Student: The target is the PTS sugar transporter subunit IIA from Enterococcus: MFGKWKKKTSLEISSPVKGEVIELSQVNDPVFASGVMGPGFAVIPEEGKIFAPLTGEVATVFPTKHAILLKSSGVDLLIHMGIDTVELAGKGFEVLVEPGQKVQMGTLIATIDLGYLIQQDKDPVILTLLPEYTGETVLQQQGPVAEGTLLMNVTRP

The starting nanobody, numbered sequentially along its chain, is: EVQLVESGGGLVQPGGSLRLSCAASGRTSDTYAYGWFRQAPGKGRELVASIRRRVDRTYYPDSVEGRFTISRDNAKRMVYLQMNSLRAEDTAVYYCAAITPYSSGSGTSYWGQGTQVTVSS

Computed backbone of the complex, before any changes:
């Protein structure tokens, strides 16, 4: 009902997962903590269900299934699941969507076997990143959140 | 698959300048960005500059903005860091890094062996 009219100047981004929200600077990896992959936020997951943080279209499912690129109104959003998880070669990940598929905010798009990631000594933190975004961003809250909690607004180009 | 070799470090007085160079060899076509990171004793690695490989888009943290400038020459496979107005707190080993879109963190990025910069106060 209201989504089309709210898209004109800002785009709302929600937590993709139930867990604890932290700033990117707190992620224990200097590449992500530096912001070189764009602004965003991180969630330490309590559960392995991953939901679309915005309404848009799936642009890419990476071959190793550790990351999904979404597009919405000229904004690219990268969901990166875990640190150094490309090394798992897709094990521990189930992606439930395909390139070209339209999704709504809150659509289940992937599941992660958190026990497997921990067994493989991988940090399972879920990164929500805006690789091409150059505007200011403000993380709206930190600490425990449910999936779908609104965390950030960005300006559409 | 990409190899990175840093050079240009050394001893410099506060307020001085140094220019670091990074030679990239091997396959660079998959590189999303080059970065300069530094690591002081007892601290983690800290990004001090990055540049996108295909576009002229750079990033600097507040601690070095206005003093450090990253540049690249893709034809020569070179990345540079011009460091001006150096301070004692800039003392660190400086690493060149190649960050790829399939790299899922620092463990899968490509790093050089580093070059020491010492600013004596």

Tutor: All structures and binding outcomes here are computed, and none is measured.

Student: The first trial is Ile99Leu, in the nanobody's CDR3. Ile99 rests against the target's Val31 and Val36. What happens?

Tutor: The edit is predicted to weaken binding. Leucine keeps Val36 but loses Val31, so isoleucine's branch near the backbone probably fits between these valines better.

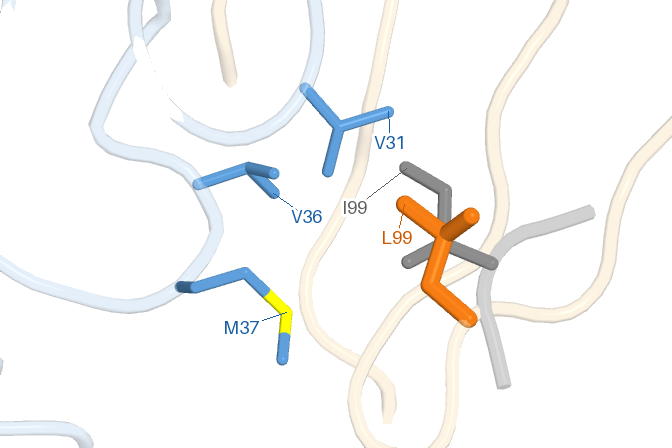
Ile99Leu near target Val31, Val36 and Met37, with the old side chain gray, the new one orange and target residues blue. The close-ups each come from a single predicted structure, whose polar contacts are dashed; the text goes by what most predictions agree on, which may be fewer bonds.

Student: What about Ile99Ser with Thr108Asn? Thr108, also in CDR3, lies against target Asp84, Val86 and Glu87.

Tutor: The pair ranks lower. Ser99 trades the valines for target Met37, and Asn108 only grazes threonine's partners. Either loss of packing could be responsible.

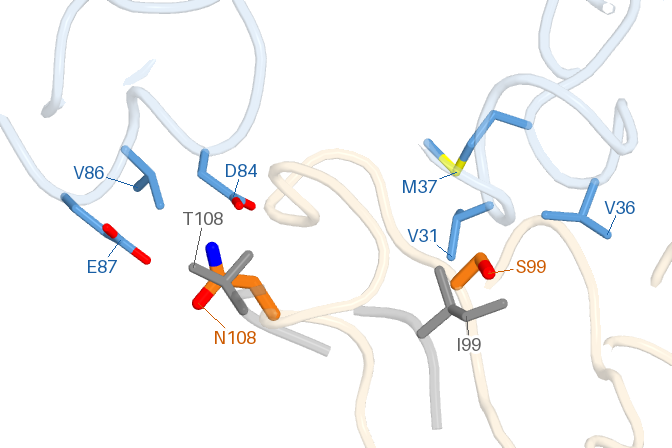
Ile99Ser and Thr108Asn with target Val31, Val36, Met37, Asp84, Val86 and Glu87.

Student: And Thr108Trp with Tyr59Thr? Tyr59, in CDR2, just brushes target Ser34.

Tutor: The calculation strongly disfavors them and finds no reliable binding arrangement. Tryptophan may be too bulky at 108, though the two effects cannot be separated.

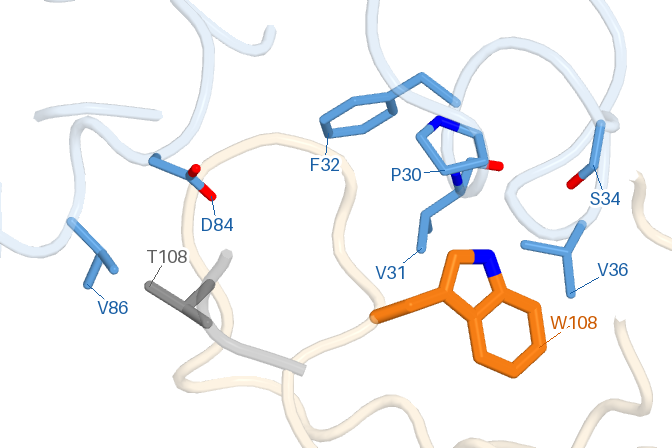
Thr108Trp, laid onto the template's pose, near target Val31, Phe32, Asp84 and Val86.

Student: Suppose that threonine beside target Asp84 changes alone, as Thr108Tyr.

Tutor: That is predicted to destabilize the complex. Tyrosine hydrogen-bonds to target Asp29 and meets Phe32, but binder Gly107 loses its backbone bond to Asp84, and binder Ser106 leaves Pro30. The ring seems to disturb the neighboring loop.

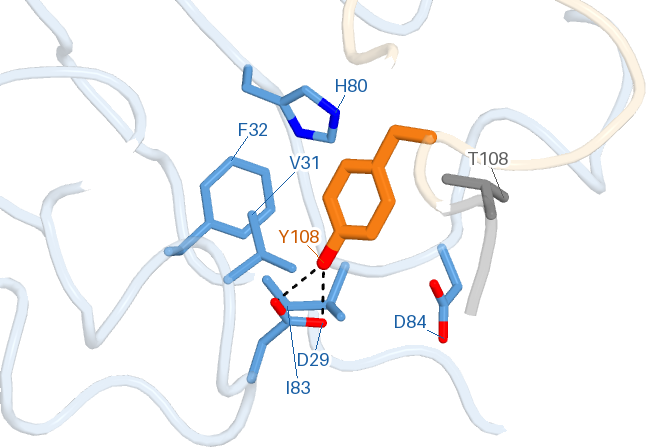
Thr108Tyr with target Asp29, Phe32 and Asp84.

Student: Next is Gly105Leu. This CDR3 glycine makes only faint contact with target Asp29, Val31, Phe32, Ile83 and Asp84.

Tutor: It ranks about level, so the template stays. Leucine reaches target Pro30, and new hydrogen bonds form to Val36 and Asp84. However, binder Ser106 loses Pro30 and its backbone bond to Asp29, and binder Tyr32 its bond to Pro131. Gains and losses apparently cancel.

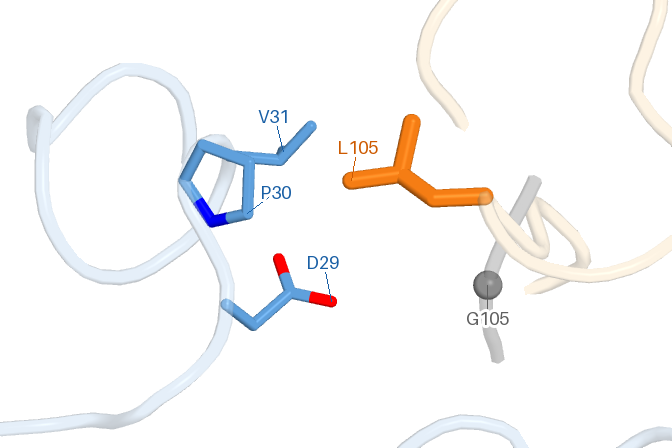
Gly105Leu with target Asp29, Pro30 and Val31.

Student: How do Ser50Lys and Gly107Glu fare? Ser50, in CDR2, touches target Val36, while Gly107's backbone bonds to Asp84.

Tutor: They rank far lower, with no dependable pose. Lysine would put a charge against a hydrophobic residue, and glutamate would approach the acidic Asp84 and Glu87. Either could be costly.

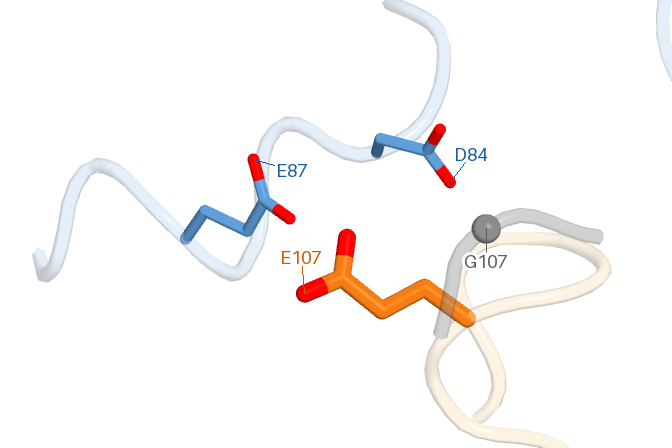
Gly107Glu with target Asp84 and Glu87.

Student: Now Tyr32His with Thr108Ser. Tyr32, in CDR1, leans on target Met37 and hydrogen-bonds to Pro131's backbone, and Thr108 still sits by Asp84.

Tutor: Predicted binding is essentially unchanged, and the template stays. Both replacements touch the target only lightly, so the contacts don't explain the tie. Keeping a ring at 32 and a small hydroxyl side chain at 108 may suffice.

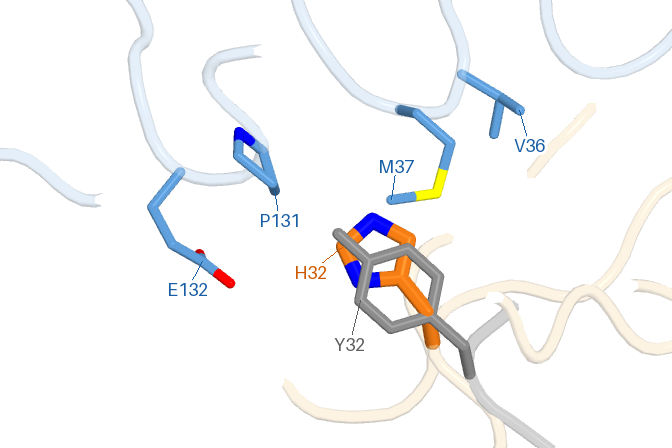
Tyr32His with target Val36, Met37, Pro131 and Glu132.

Student: What does Tyr102Trp do? That CDR3 tyrosine lies against target Phe62 and Pro63.

Tutor: It is predicted to strengthen binding and becomes the template. Tryptophan keeps Phe62, while binder Thr108 gains backbone and side-chain hydrogen bonds to Asp84, and binder Arg57 meets Thr134. The broader ring may suit this hydrophobic area and help seat the loop.

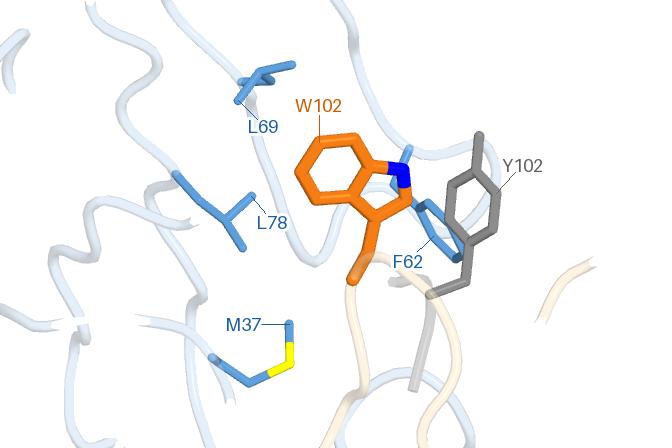
Tyr102Trp with target Met37, Phe62, Leu69 and Leu78.

Student: Then comes Ser104Asn, in CDR3. Ser104 nestles against target His80, Asp84 and Val86, bonding to the backbone from Asp84 through Val86.

Tutor: The variant is predicted to bind more weakly. Asparagine merely skims Val86, and binder Ser106 and Gly107 lose hydrogen bonds to Asp29 and Asp84. The site is probably too tight for an amide.

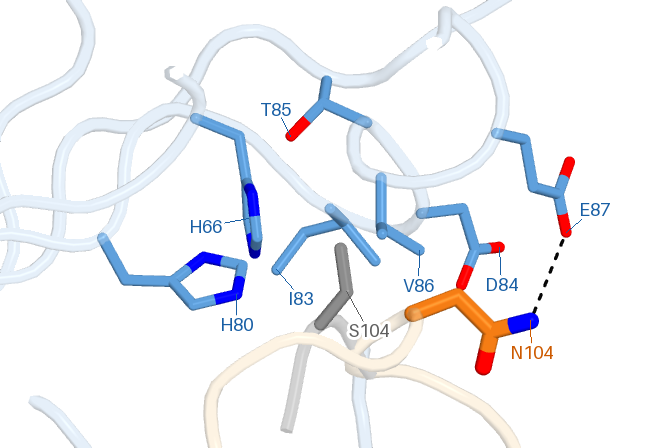
Ser104Asn with target His80, Asp84, Thr85 and Val86.

Student: And Gly105Glu with Ser106Thr? Gly105 has only its light contacts, whereas Ser106 hydrogen-bonds to target Asp29 and touches Pro30.

Tutor: The calculation disfavors them. Glu105 meets target Ile83 and bonds to Asp84 through its backbone, but brings their negative charges together. Thr106 loses the Asp29 bonds, and binder Ser104 loses its bonds to Asp84 and Thr85. Repulsion and the extra methyl group may both contribute.

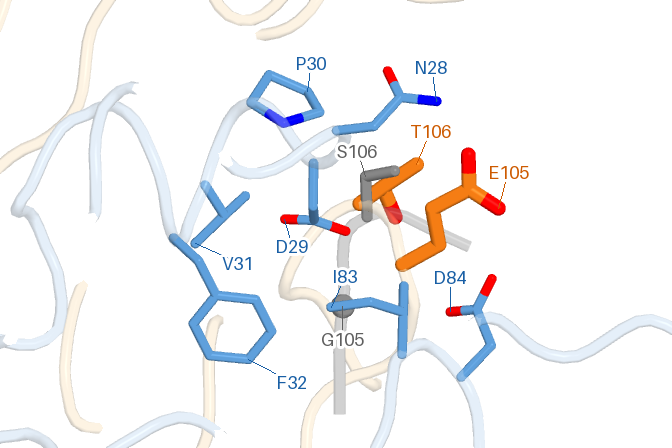
Gly105Glu and Ser106Thr with target Asp29, Pro30, Ile83 and Asp84.

Student: What about Tyr32Val with Ser104Pro? These replace the ring by target Met37 and Pro131, and the serine bonded around Asp84.

Tutor: This combination ranks lower. Val32 holds only Met37. Pro104 reaches target Phe32, Met37 and His80, but lacks both a hydroxyl and a backbone NH, and serine's bonds disappear. The binder framework also loses Pro30 and Ser34, so the cause is hard to assign.

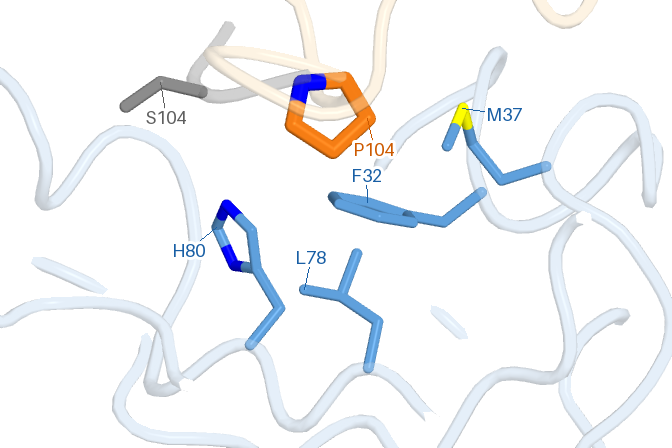
Ser104Pro with target Phe32, Met37, Leu78 and His80.

Student: Next are Arg54Tyr in CDR2 and Pro101Tyr in CDR3. Neither old residue touches the target consistently.

Tutor: Together they are predicted to stabilize the complex, and both enter the template. Tyr54 still has no lasting contact, and Tyr101 only brushes target Phe62, so the contacts leave the gain unexplained.

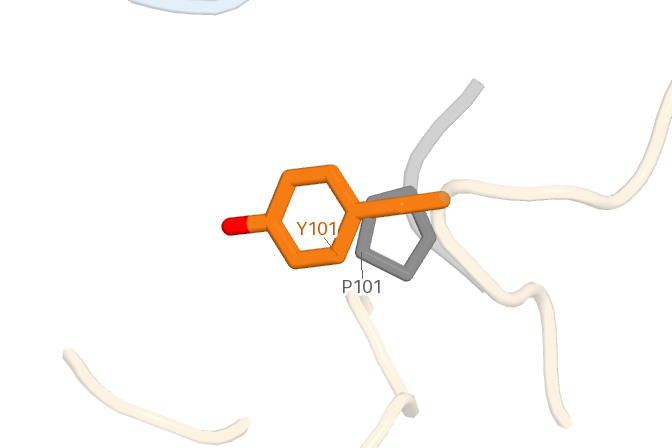
Pro101Tyr, with no target residue close enough to be drawn.

Student: And Thr100Val with Ser104Ala? Thr100, in CDR3, has no regular partner, while Ser104 has its backbone bonds around target Asp84.

Tutor: The pair ranks higher and is carried forward. Val100 has no regular partner either, but Ala104 settles against target Phe32 and Met37. In the binder, Tyr101 now presses on Phe62, Ser103 meets Val86, and Trp102's backbone bonds to His66. Better packing may outweigh serine's lost bonds, although neither edit is tested alone.

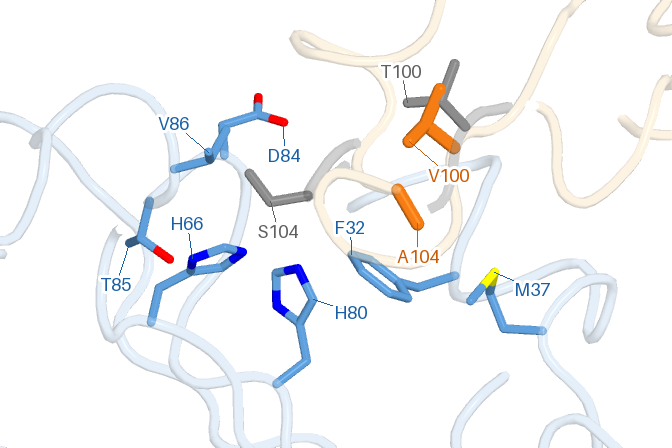
Thr100Val and Ser104Ala with target Phe32, Met37, His80, Asp84 and Val86.

Student: What if that alanine, against target Phe32 and Met37, changes by Ala104Asn?

Tutor: Binding is predicted to weaken sharply. The nanobody shifts, asparagine only grazes Val86, and the loop's bond to His66 and backbone bond to Asp29 are lost. Again, the site seems to have little room for an amide.

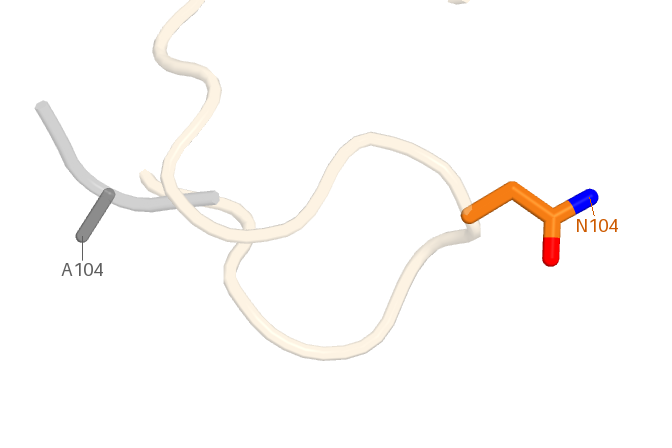
Ala104Asn, with no target residue close enough to be drawn.

Student: And Ala104Asn combined with Tyr32Val? Alanine has those same partners, and Tyr32 now covers both target Met37 and Pro131, still bonding to the latter.

Tutor: That ranks far below the template, and no trustworthy pose emerges. Asn104 is already strongly disfavored alone, so this says little about valine's share.

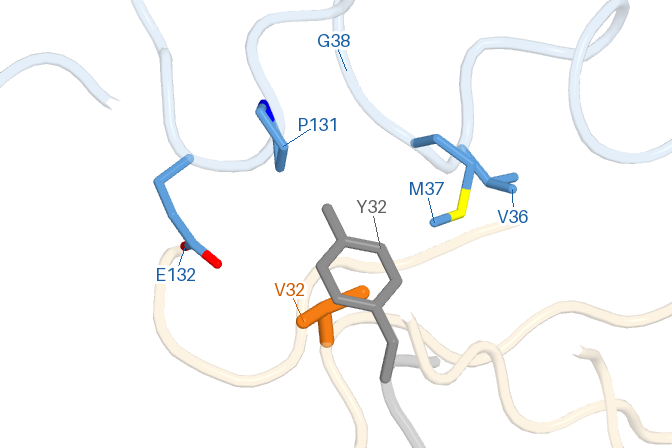
Tyr32Val with target Val36, Met37, Pro131 and Glu132.

Student: How about Tyr101Trp with Gly105Glu? Tyr101 rests on target Phe62 and Pro131, and Gly105 lies lightly near Asp29 and Asp84.

Tutor: They are predicted to destabilize the complex greatly. The pose moves, with Trp101 reaching target Met37, Leu69 and Leu78 as well as Pro131, while binder Trp102 loses Phe62 and His66. Glu105 finds no stable partner. The larger ring may displace its neighbor, or the acidic surroundings may repel glutamate.

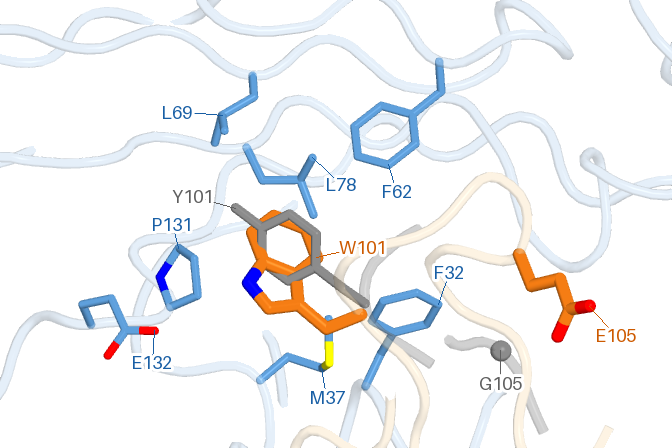
Tyr101Trp and Gly105Glu with target Met37, Phe62, Leu69, Leu78 and Pro131.

Student: What does Tyr32Val do by itself, replacing the ring against target Met37 and Pro131?

Tutor: It is predicted to bind much more weakly. Valine keeps Met37 but loses both the packing and the hydrogen bond at Pro131, and contacts with target Pro30, Val86 and Thr134 go too. Since histidine was tolerated in a pair, a ring's size and shape may matter more than tyrosine's hydroxyl.

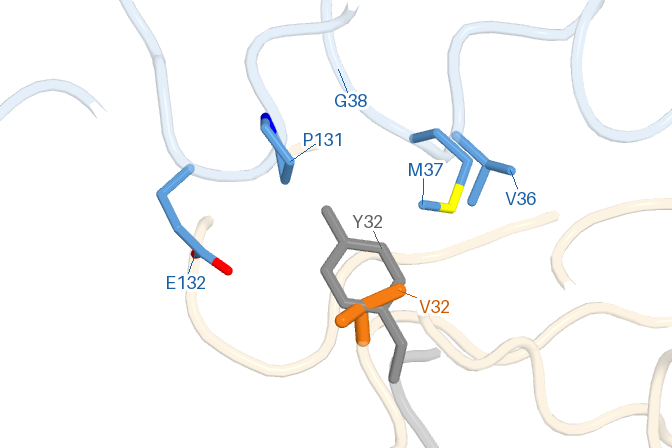
Tyr32Val with target Val36, Met37, Gly38, Pro131 and Glu132.

Student: Which design is best overall?

Tutor: The one carrying Arg54Tyr, Thr100Val, Pro101Tyr, Tyr102Trp and Ser104Ala. It ranks far above the start, with a confidently predicted interface: EVQLVESGGGLVQPGGSLRLSCAASGRTSDTYAYGWFRQAPGKGRELVASIRRYVDRTYYPDSVEGRFTISRDNAKRMVYLQMNSLRAEDTAVYYCAAIVYWSAGSGTSYWGQGTQVTVSS

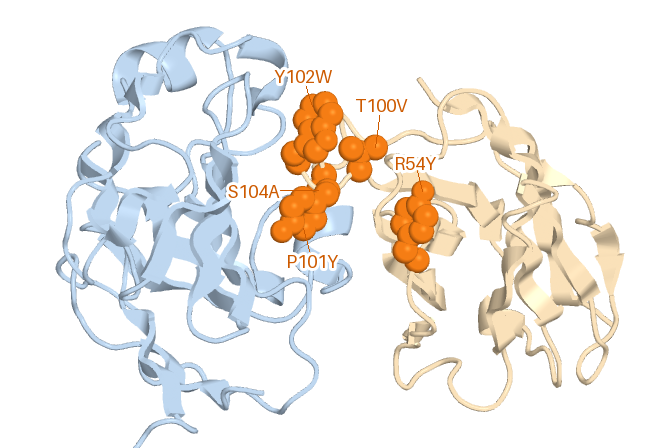
The whole final complex, with the target pale blue, the binder pale orange and side chains that differ from the start as orange spheres.

Student: So what does this target want from a binder?

Tutor: The predictions favor hydrophobic packing bordered by hydrogen bonds, mostly from CDR3. Binder Ile99 fits target Val31 and Val36, the aromatic Tyr101 and Trp102 cover Phe62, and a small residue at 104, alanine in the best design, sits by Phe32 and Met37. The compact binder residues Ser106, Gly107 and Thr108 bond to target Asp29 and Asp84.

Outside that loop, they favor a ring at binder position 32, against target Met37 and Pro131. The best design also keeps binder Arg52 and Arg57 paired with Glu132, and framework contacts with Pro30, Val31 and Ser34, though edits never test these.

The calculation disfavors leucine at binder position 99, valine at 32, asparagine at 104 and large rings at 108. Glutamate at 105 or 107, near the target's acidic residues, also looks best avoided, although that evidence comes only from paired edits.